Q: What chemical problem does this site on the small subunit of nitrite reductase (NADH) pose?

A: Its strands and loops mix hydrophobic side chains with charged groups and exposed backbone. A binder has to cover the greasy parts while giving the polar ones partners to replace the water they lose.

Q: Here is the target: MENNWIAIGHIDDIPLRGARCVKTPQGKIAVFRTAENEVFAIEDHCPHKGGPLSQGIVHGKAVTCPLHNWVISLESGKALGADEGAVATIDIRNEAGALSIRLTHQMMAAAE

And the starting binder, a 63-residue miniprotein: SEENEIRRKFAKYEVKMEDNPKIGKKIMKELRKKFPGVKTEADMYEAMIKNPKEFEKIMKKYL

Modelled complex:
Amino acid sequence: MENNWIAIGHIDDIPLRGARCVKTPQGKIAVFRTAENEVFAIEDHCPHKGGPLSQGIVHGKAVTCPLHNWVISLESGKALGADEGAVATIDIRNEAGALSIRLTHQMMAAAE
Amino acid sequence: SEENEIRRKFAKYEVKMEDNPKIGKKIMKELRKKFPGVKTEADMYEAMIKNPKEFEKIMKKYL
Repeated sequence: MENNWIAIGHIDDIPLRGARCVKTPQGKIAVFRTAENEVFAIEDHCPHKGGPLSQGIVHGKAVTCPLHNWVISLESGKALGADEGAVATIDIRNEAGALSIRLTHQMMAAAE
Repeated sequence: SEENEIRRKFAKYEVKMEDNPKIGKKIMKELRKKFPGVKTEADMYEAMIKNPKEFEKIMKKYL
């Protein structure tokens, strides 16, 4: 497995119950910080109609999309309740506040 | 829609529970009594979907 960890800044740069958007060649990644100071990374593209999850309401370990209020698990990327859909989760690590995400080979591609 | 209202309200209630941890614990205790098997955030959301009136009644009692 390719080990493509990309530094994305510091946890202090993300407000509690907030997010940062990270742009990659393959799309946007939303990086969330929960009220419990946990971090999660998922595609910034709601499975419903592509709403920007990074602008949603973070509550517990979920985010509610601002367009149509689908509730997405930050842990699994899956829609909760009766809604069907998922977004990819991205590996993230927190090393004394320094955040890194792991991109796949396809996400690192610079072509195009 | 009614589904959109449930989704939006759930987010607001959970934020309020996080902001008031002692109240949040009391709410979880009552939710577990009314909705057997509620343990996780996903379970709590399912409980609200299943019976929004009873869920709301518990929330309004404390929030």

How are the designs judged?

A: All structures and binding outcomes here are computed predictions, not assay results. Each design is compared with the template, the best so far. Replaced residues are always the binder's, and the residues they touch are the target's.

Q: Tell me whether glutamate 14 to methionine affects binding. In the first helix, Glu14 lies against His59 and hydrogen-bonds to it.

A: It doesn't appear to in the prediction, so the template stays. Methionine gives up the hydrogen bond but still rests on His59, suggesting that this bond is dispensable.

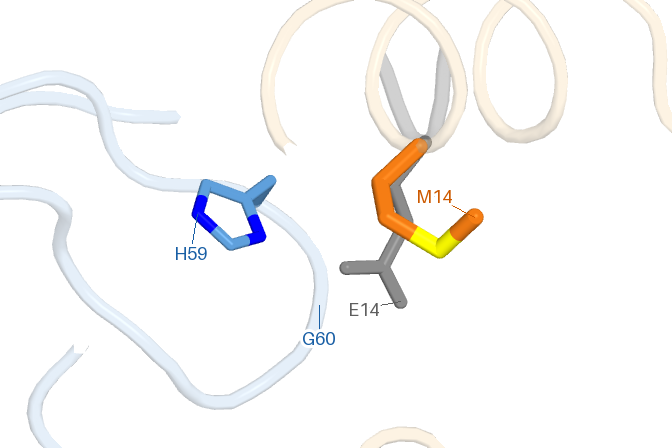
Glutamate 14 to methionine near His59 and Gly60, with the old side chain gray, the new one orange and target residues blue. These views use one predicted model apiece and draw its polar contacts as dashes; the text follows the consensus of the predictions, so the two can differ.

Q: Would arginine 8 to histidine be a step backward? Arg8, in the same helix, leans on Asn69.

A: No, the prediction is more like standing still. Histidine only grazes Ile57 and Asn69, while binder Asn4 gains a backbone hydrogen bond with Asn69. The long arginine seems to contribute little, and the template is unchanged.

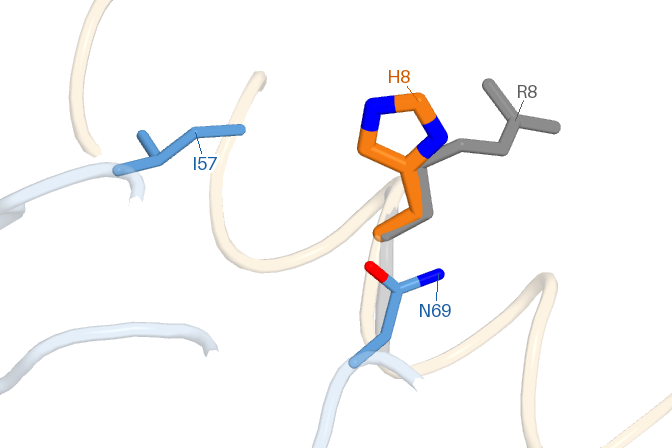
Arginine 8 to histidine beside target Ile57 and Asn69.

Q: Arg7 lies along Asn69, Trp70 and Val71 and forms a salt bridge with Asp83. Tyr45, in the third helix, covers Val71, Leu80 and Gly81. Summarise the consequence of arginine 7 to phenylalanine with tyrosine 45 to tryptophan.

A: Greatly reduced predicted binding, with no reliable placement on the target. Phenylalanine cannot pair with Asp83 and tryptophan may be too bulky, but this design cannot separate their effects.

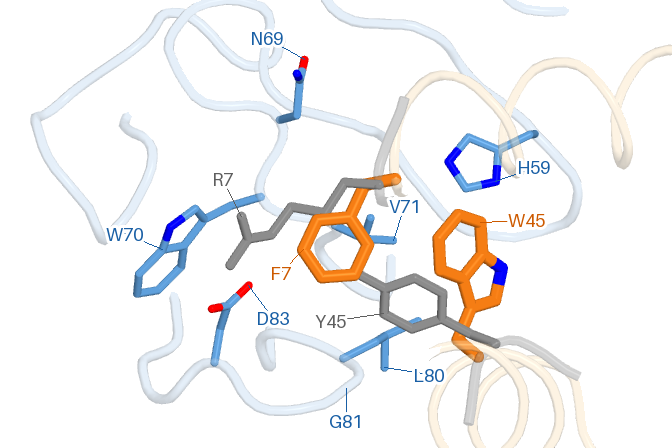
Arginine 7 to phenylalanine and tyrosine 45 to tryptophan, with target Asn69, Trp70, Val71, Leu80 and Asp83.

Q: How's binding affected by threonine in place of the small Ala11, which touches His59?

A: Positively, as modelled, and alanine 11 to threonine enters the template. Threonine touches Ile57, His59 and Thr64 and hydrogen-bonds to Thr64. Its methyl and hydroxyl probably suit this partly greasy, partly polar strand surface. Binder Arg7 also gains a hydrogen bond to the His68 backbone.

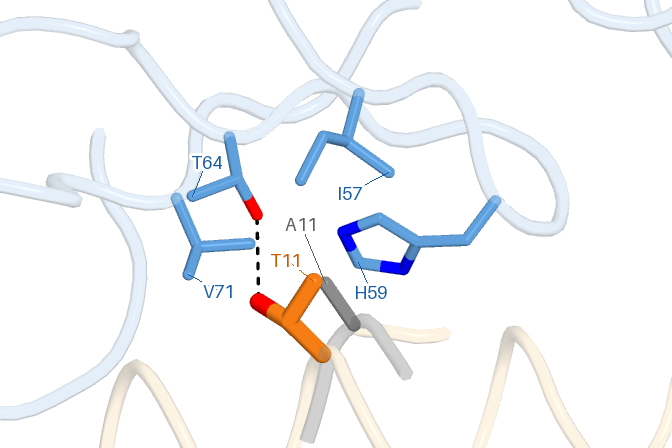
Alanine 11 to threonine among target Ile57, His59, Thr64 and Val71.

Q: What happens to binding with alanine 42 to histidine? Ala42, in the third helix, only brushes Leu80.

A: It is predicted to go down, so alanine stays. Histidine also just skims Leu80, so here the larger, more polar side chain apparently earns nothing in return for its bulk.

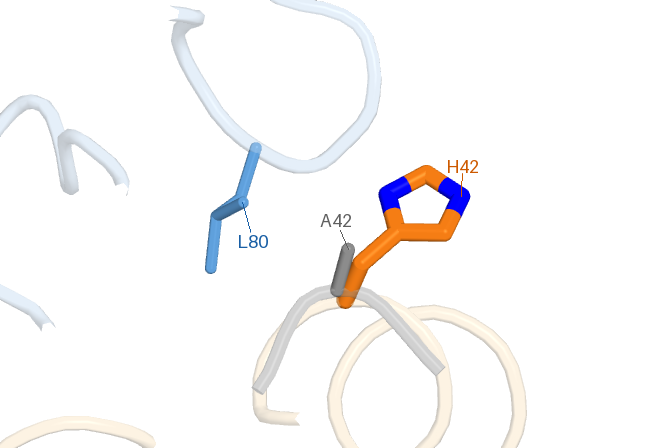
Alanine 42 to histidine beside target Leu80.

Q: Tell me whether arginine 7 to histidine affects binding. Arg7 now engages the His68 backbone as well as Asn69, Trp70, Val71 and Asp83.

A: It seems to: predicted binding weakens. Histidine keeps the packing and hydrogen-bonds to Asp83 and the Asn69 backbone, but the salt bridge and the His68 bond are gone. A short, mostly neutral ring is probably a poor stand-in for arginine's long, charged side chain.

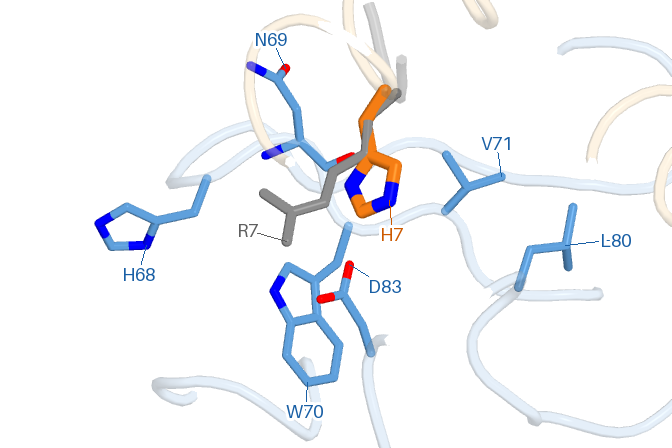
Arginine 7 to histidine near target His68, Asn69, Trp70, Val71 and Asp83.

Q: Would alanine 42 to methionine be a step backward, given alanine's faint contact with Leu80?

A: Yes, modelled binding worsens. Methionine does settle against Leu80, but binder Thr11 loses contact with His59 and Glu14 loses its hydrogen bond there. The local gain may come at the cost of fit elsewhere.

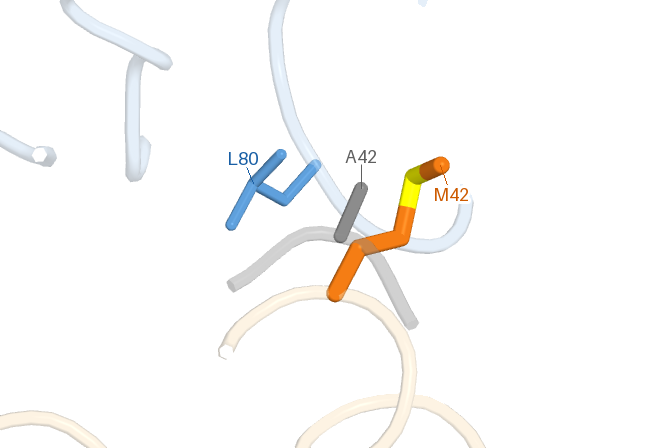
Alanine 42 to methionine next to target Leu80.

Q: Summarise the consequence of arginine 7 to isoleucine, where arginine still spans His68 to Val71 and pairs with Asp83.

A: Sharply reduced binding is predicted, and no dependable pose emerges. Isoleucine's side chain has neither charge nor hydrogen-bond donors, which likely leaves the target's backbone oxygens and Asp83 without a partner.

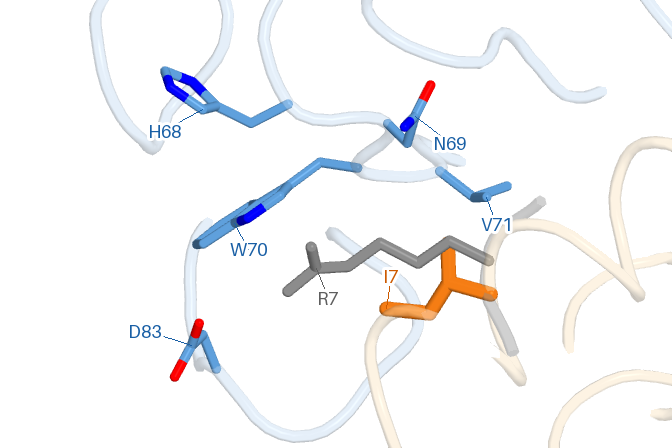
Arginine 7 to isoleucine, with target His68, Asn69, Trp70, Val71 and Asp83.

Q: How's binding affected by tyrosine 45 to leucine? The tyrosine ring sits on Val71, Leu80 and Gly81.

A: Favorably, in the prediction, and Leu45 joins Thr11 in the template. Leucine covers the same residues, binder Ala42 closes onto Leu80, and Glu41 takes over from Glu14 in hydrogen-bonding to His59. A smaller aliphatic side chain may let the third helix sit more snugly on this hydrophobic patch.

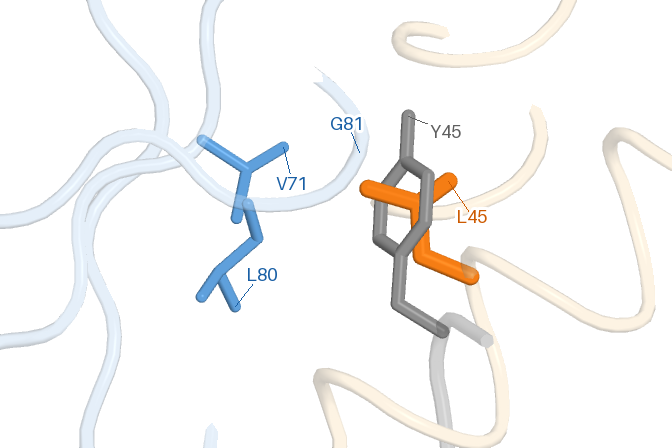
Tyrosine 45 to leucine against target Val71, Leu80 and Gly81.

Q: What happens with arginine 7 to isoleucine on this template? Here Arg7 rests on Asn69 and Trp70 and hydrogen-bonds to the backbone of His68 and Asn69.

A: Predicted binding falls steeply, again without a trustworthy pose. This template shows no Asp83 salt bridge to lose, so arginine's reach and backbone hydrogen bonds probably matter in their own right.

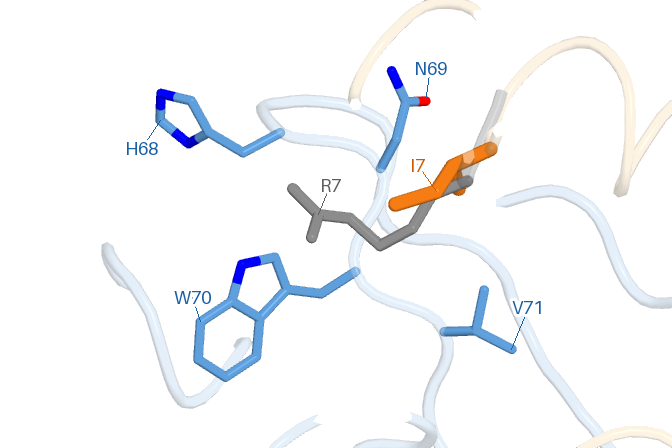
Arginine 7 to isoleucine beside target His68, Asn69, Trp70 and Val71.

Q: Tell me whether glutamate 18 to aspartate affects binding. Glu18, in the first helix, touches Arg17 and Ala35, forms a salt bridge with Arg17 and hydrogen-bonds to the Gly60 backbone.

A: It seems to: computed binding weakens. Aspartate touches Arg17 and His59 and keeps the Gly60 bond, but loses the salt bridge. One carbon shorter, it apparently cannot serve both partners at once.

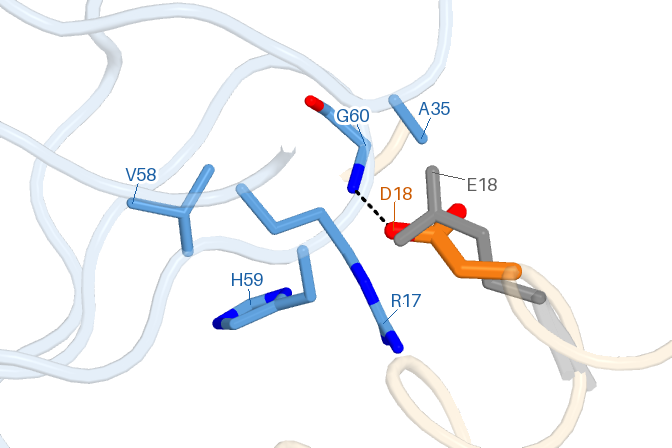
Glutamate 18 to aspartate near target Arg17, Ala35, His59 and Gly60.

Q: Would glutamate 18 to glutamine with leucine 45 to threonine be a step backward? Glu18 links Arg17 and Gly60, while Leu45 covers Val71, Leu80 and Gly81.

A: Yes, a large one in the prediction, which finds no convincing pose. Glutamine removes the charge facing Arg17, and threonine offers less hydrophobic surface. Either or both could be responsible.

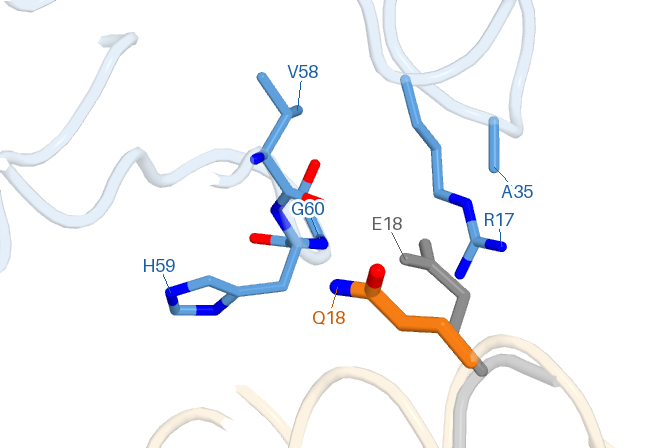
Glutamate 18 to glutamine, with the variant laid onto the template's pose near target Arg17, Ala35, His59 and Gly60.

Q: Summarise the consequence of glutamate 41 to aspartate. From the third helix, Glu41 lies against His59 and hydrogen-bonds to it and to the backbone of Lys61 and Ala62.

A: Reduced predicted binding. Aspartate rests on Gly60, Lys61 and Ala62 and keeps the Lys61 bond, but loses those to His59 and Ala62. Binder Glu14 regains its His59 bond, which seemingly fails to make up for the shorter reach.

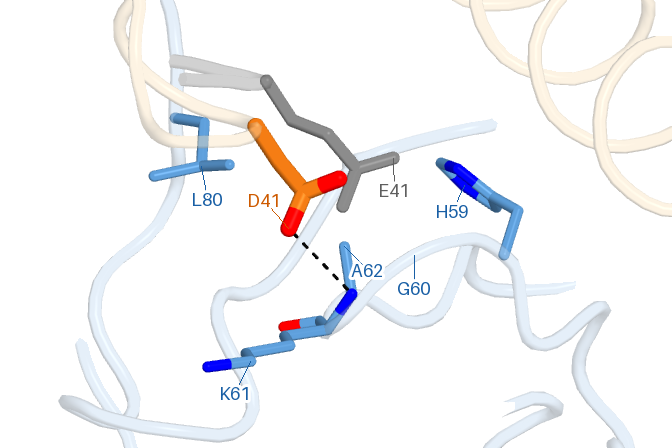
Glutamate 41 to aspartate beside target His59, Gly60, Lys61 and Ala62.

Q: How's binding affected by arginine 7 to lysine? Arg7 still touches Asn69 and Trp70 and bonds to the backbone of His68 and Asn69.

A: Negatively, according to the model. Lysine touches Asn69 and Val71 and forms a salt bridge with Asp83, yet the backbone bonds vanish. Charge alone seems insufficient; arginine's flat guanidinium group can donate hydrogen bonds over a wider span.

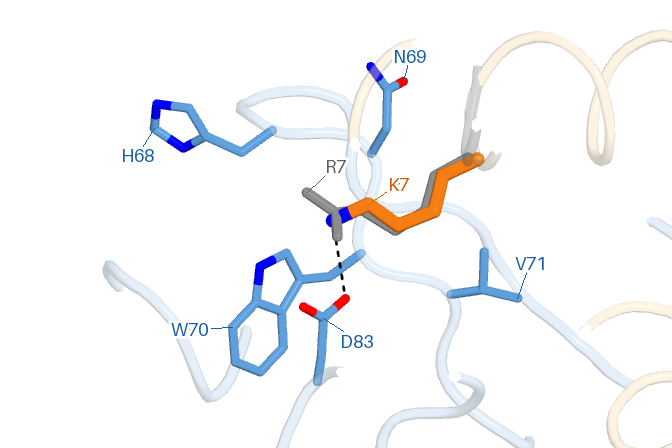
Arginine 7 to lysine near target His68, Asn69, Val71 and Asp83.

Q: What happens with arginine 8 to lysine plus glutamate 14 to glutamine? Arg8 touches Asn69, and Glu14 touches His59.

A: Predicted binding stays about level, and neither replacement is kept. Both new residues retain those contacts, consistent with these positions tolerating some variety.

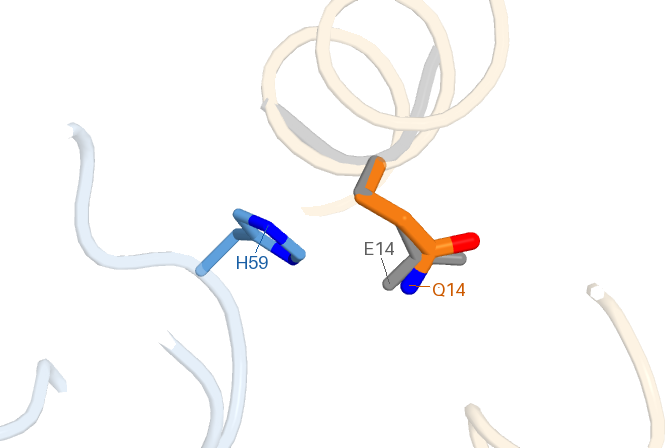
Glutamate 14 to glutamine beside target His59.

Q: Tell me whether glutamate 14 to methionine together with alanine 42 to histidine affects binding. Glu14 rests on His59, and Ala42 on Leu80.

A: It seems to: predicted binding improves, and both enter the template. Methionine stays on His59. Histidine lies against Leu80 and Gly81 and hydrogen-bonds to the Gly81 backbone, while binder Glu46 reaches Gly81 and Ile49 reaches Ala82.

Earlier, Met14 alone was neutral and His42 alone unfavorable, but both were on templates with Tyr45. Leucine there may let histidine reach the loop, though neither replacement can be credited separately.

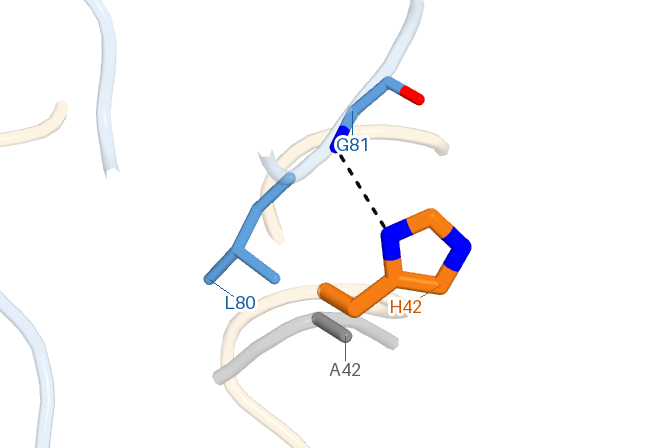
Alanine 42 to histidine against target Leu80 and Gly81.

Q: Would histidine 42 to threonine be a step backward? His42 contacts Leu80 and Gly81 and bonds to the latter's backbone.

A: Yes, binding is expected to worsen. Threonine hardly reaches Leu80, the hydrogen bond disappears, and binder Glu46 and Ile49 lose their loop contacts. In this setting histidine appears to help hold the third helix against the loop.

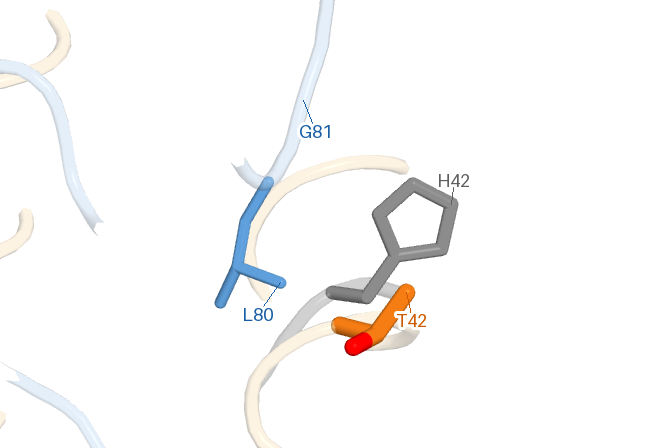
Histidine 42 to threonine near target Leu80 and Gly81.

Q: Which design is best overall?

A: The one carrying Thr11, Met14, His42 and Leu45. Its modelled interface is confident, and its predicted binding is far better than the starting binder's.

Its sequence is: SEENEIRRKFTKYMVKMEDNPKIGKKIMKELRKKFPGVKTEHDMLEAMIKNPKEFEKIMKKYL

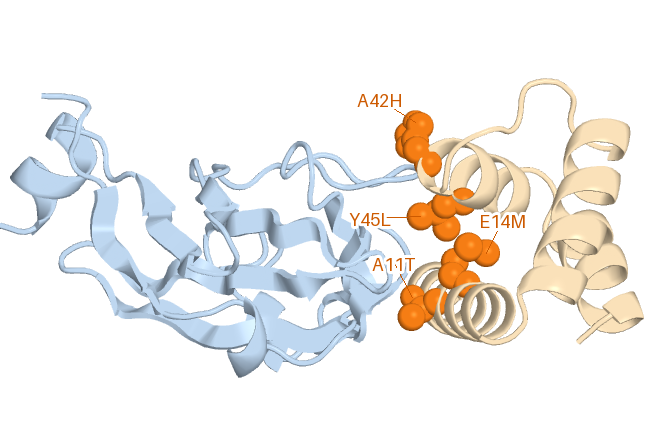
The final complex, with the target pale blue, the binder pale orange and side chains that differ from the start as orange spheres.

Q: What does this target want from a binder?

A: On the first helix, the predictions favor arginine at 7, serving the backbone around His68 and, in the final design, Asp83. They favor threonine at 11 for Ile57 and Thr64, and glutamate at 18 for Arg17 and Gly60, with binder Asp19 also pairing with Arg17. Positions 8 and 14 are more forgiving.

On the third helix, they favor glutamate at 41 for His59 and leucine at 45 for Val71, Leu80 and Gly81. Histidine at 42 suits the Gly81 backbone, though it is favored only alongside Leu45 and Met14.

They argue against replacing Arg7, especially with a hydrophobic residue, against shortening Glu18 or Glu41, and against adding bulk at 42 that finds no hydrogen-bond partner.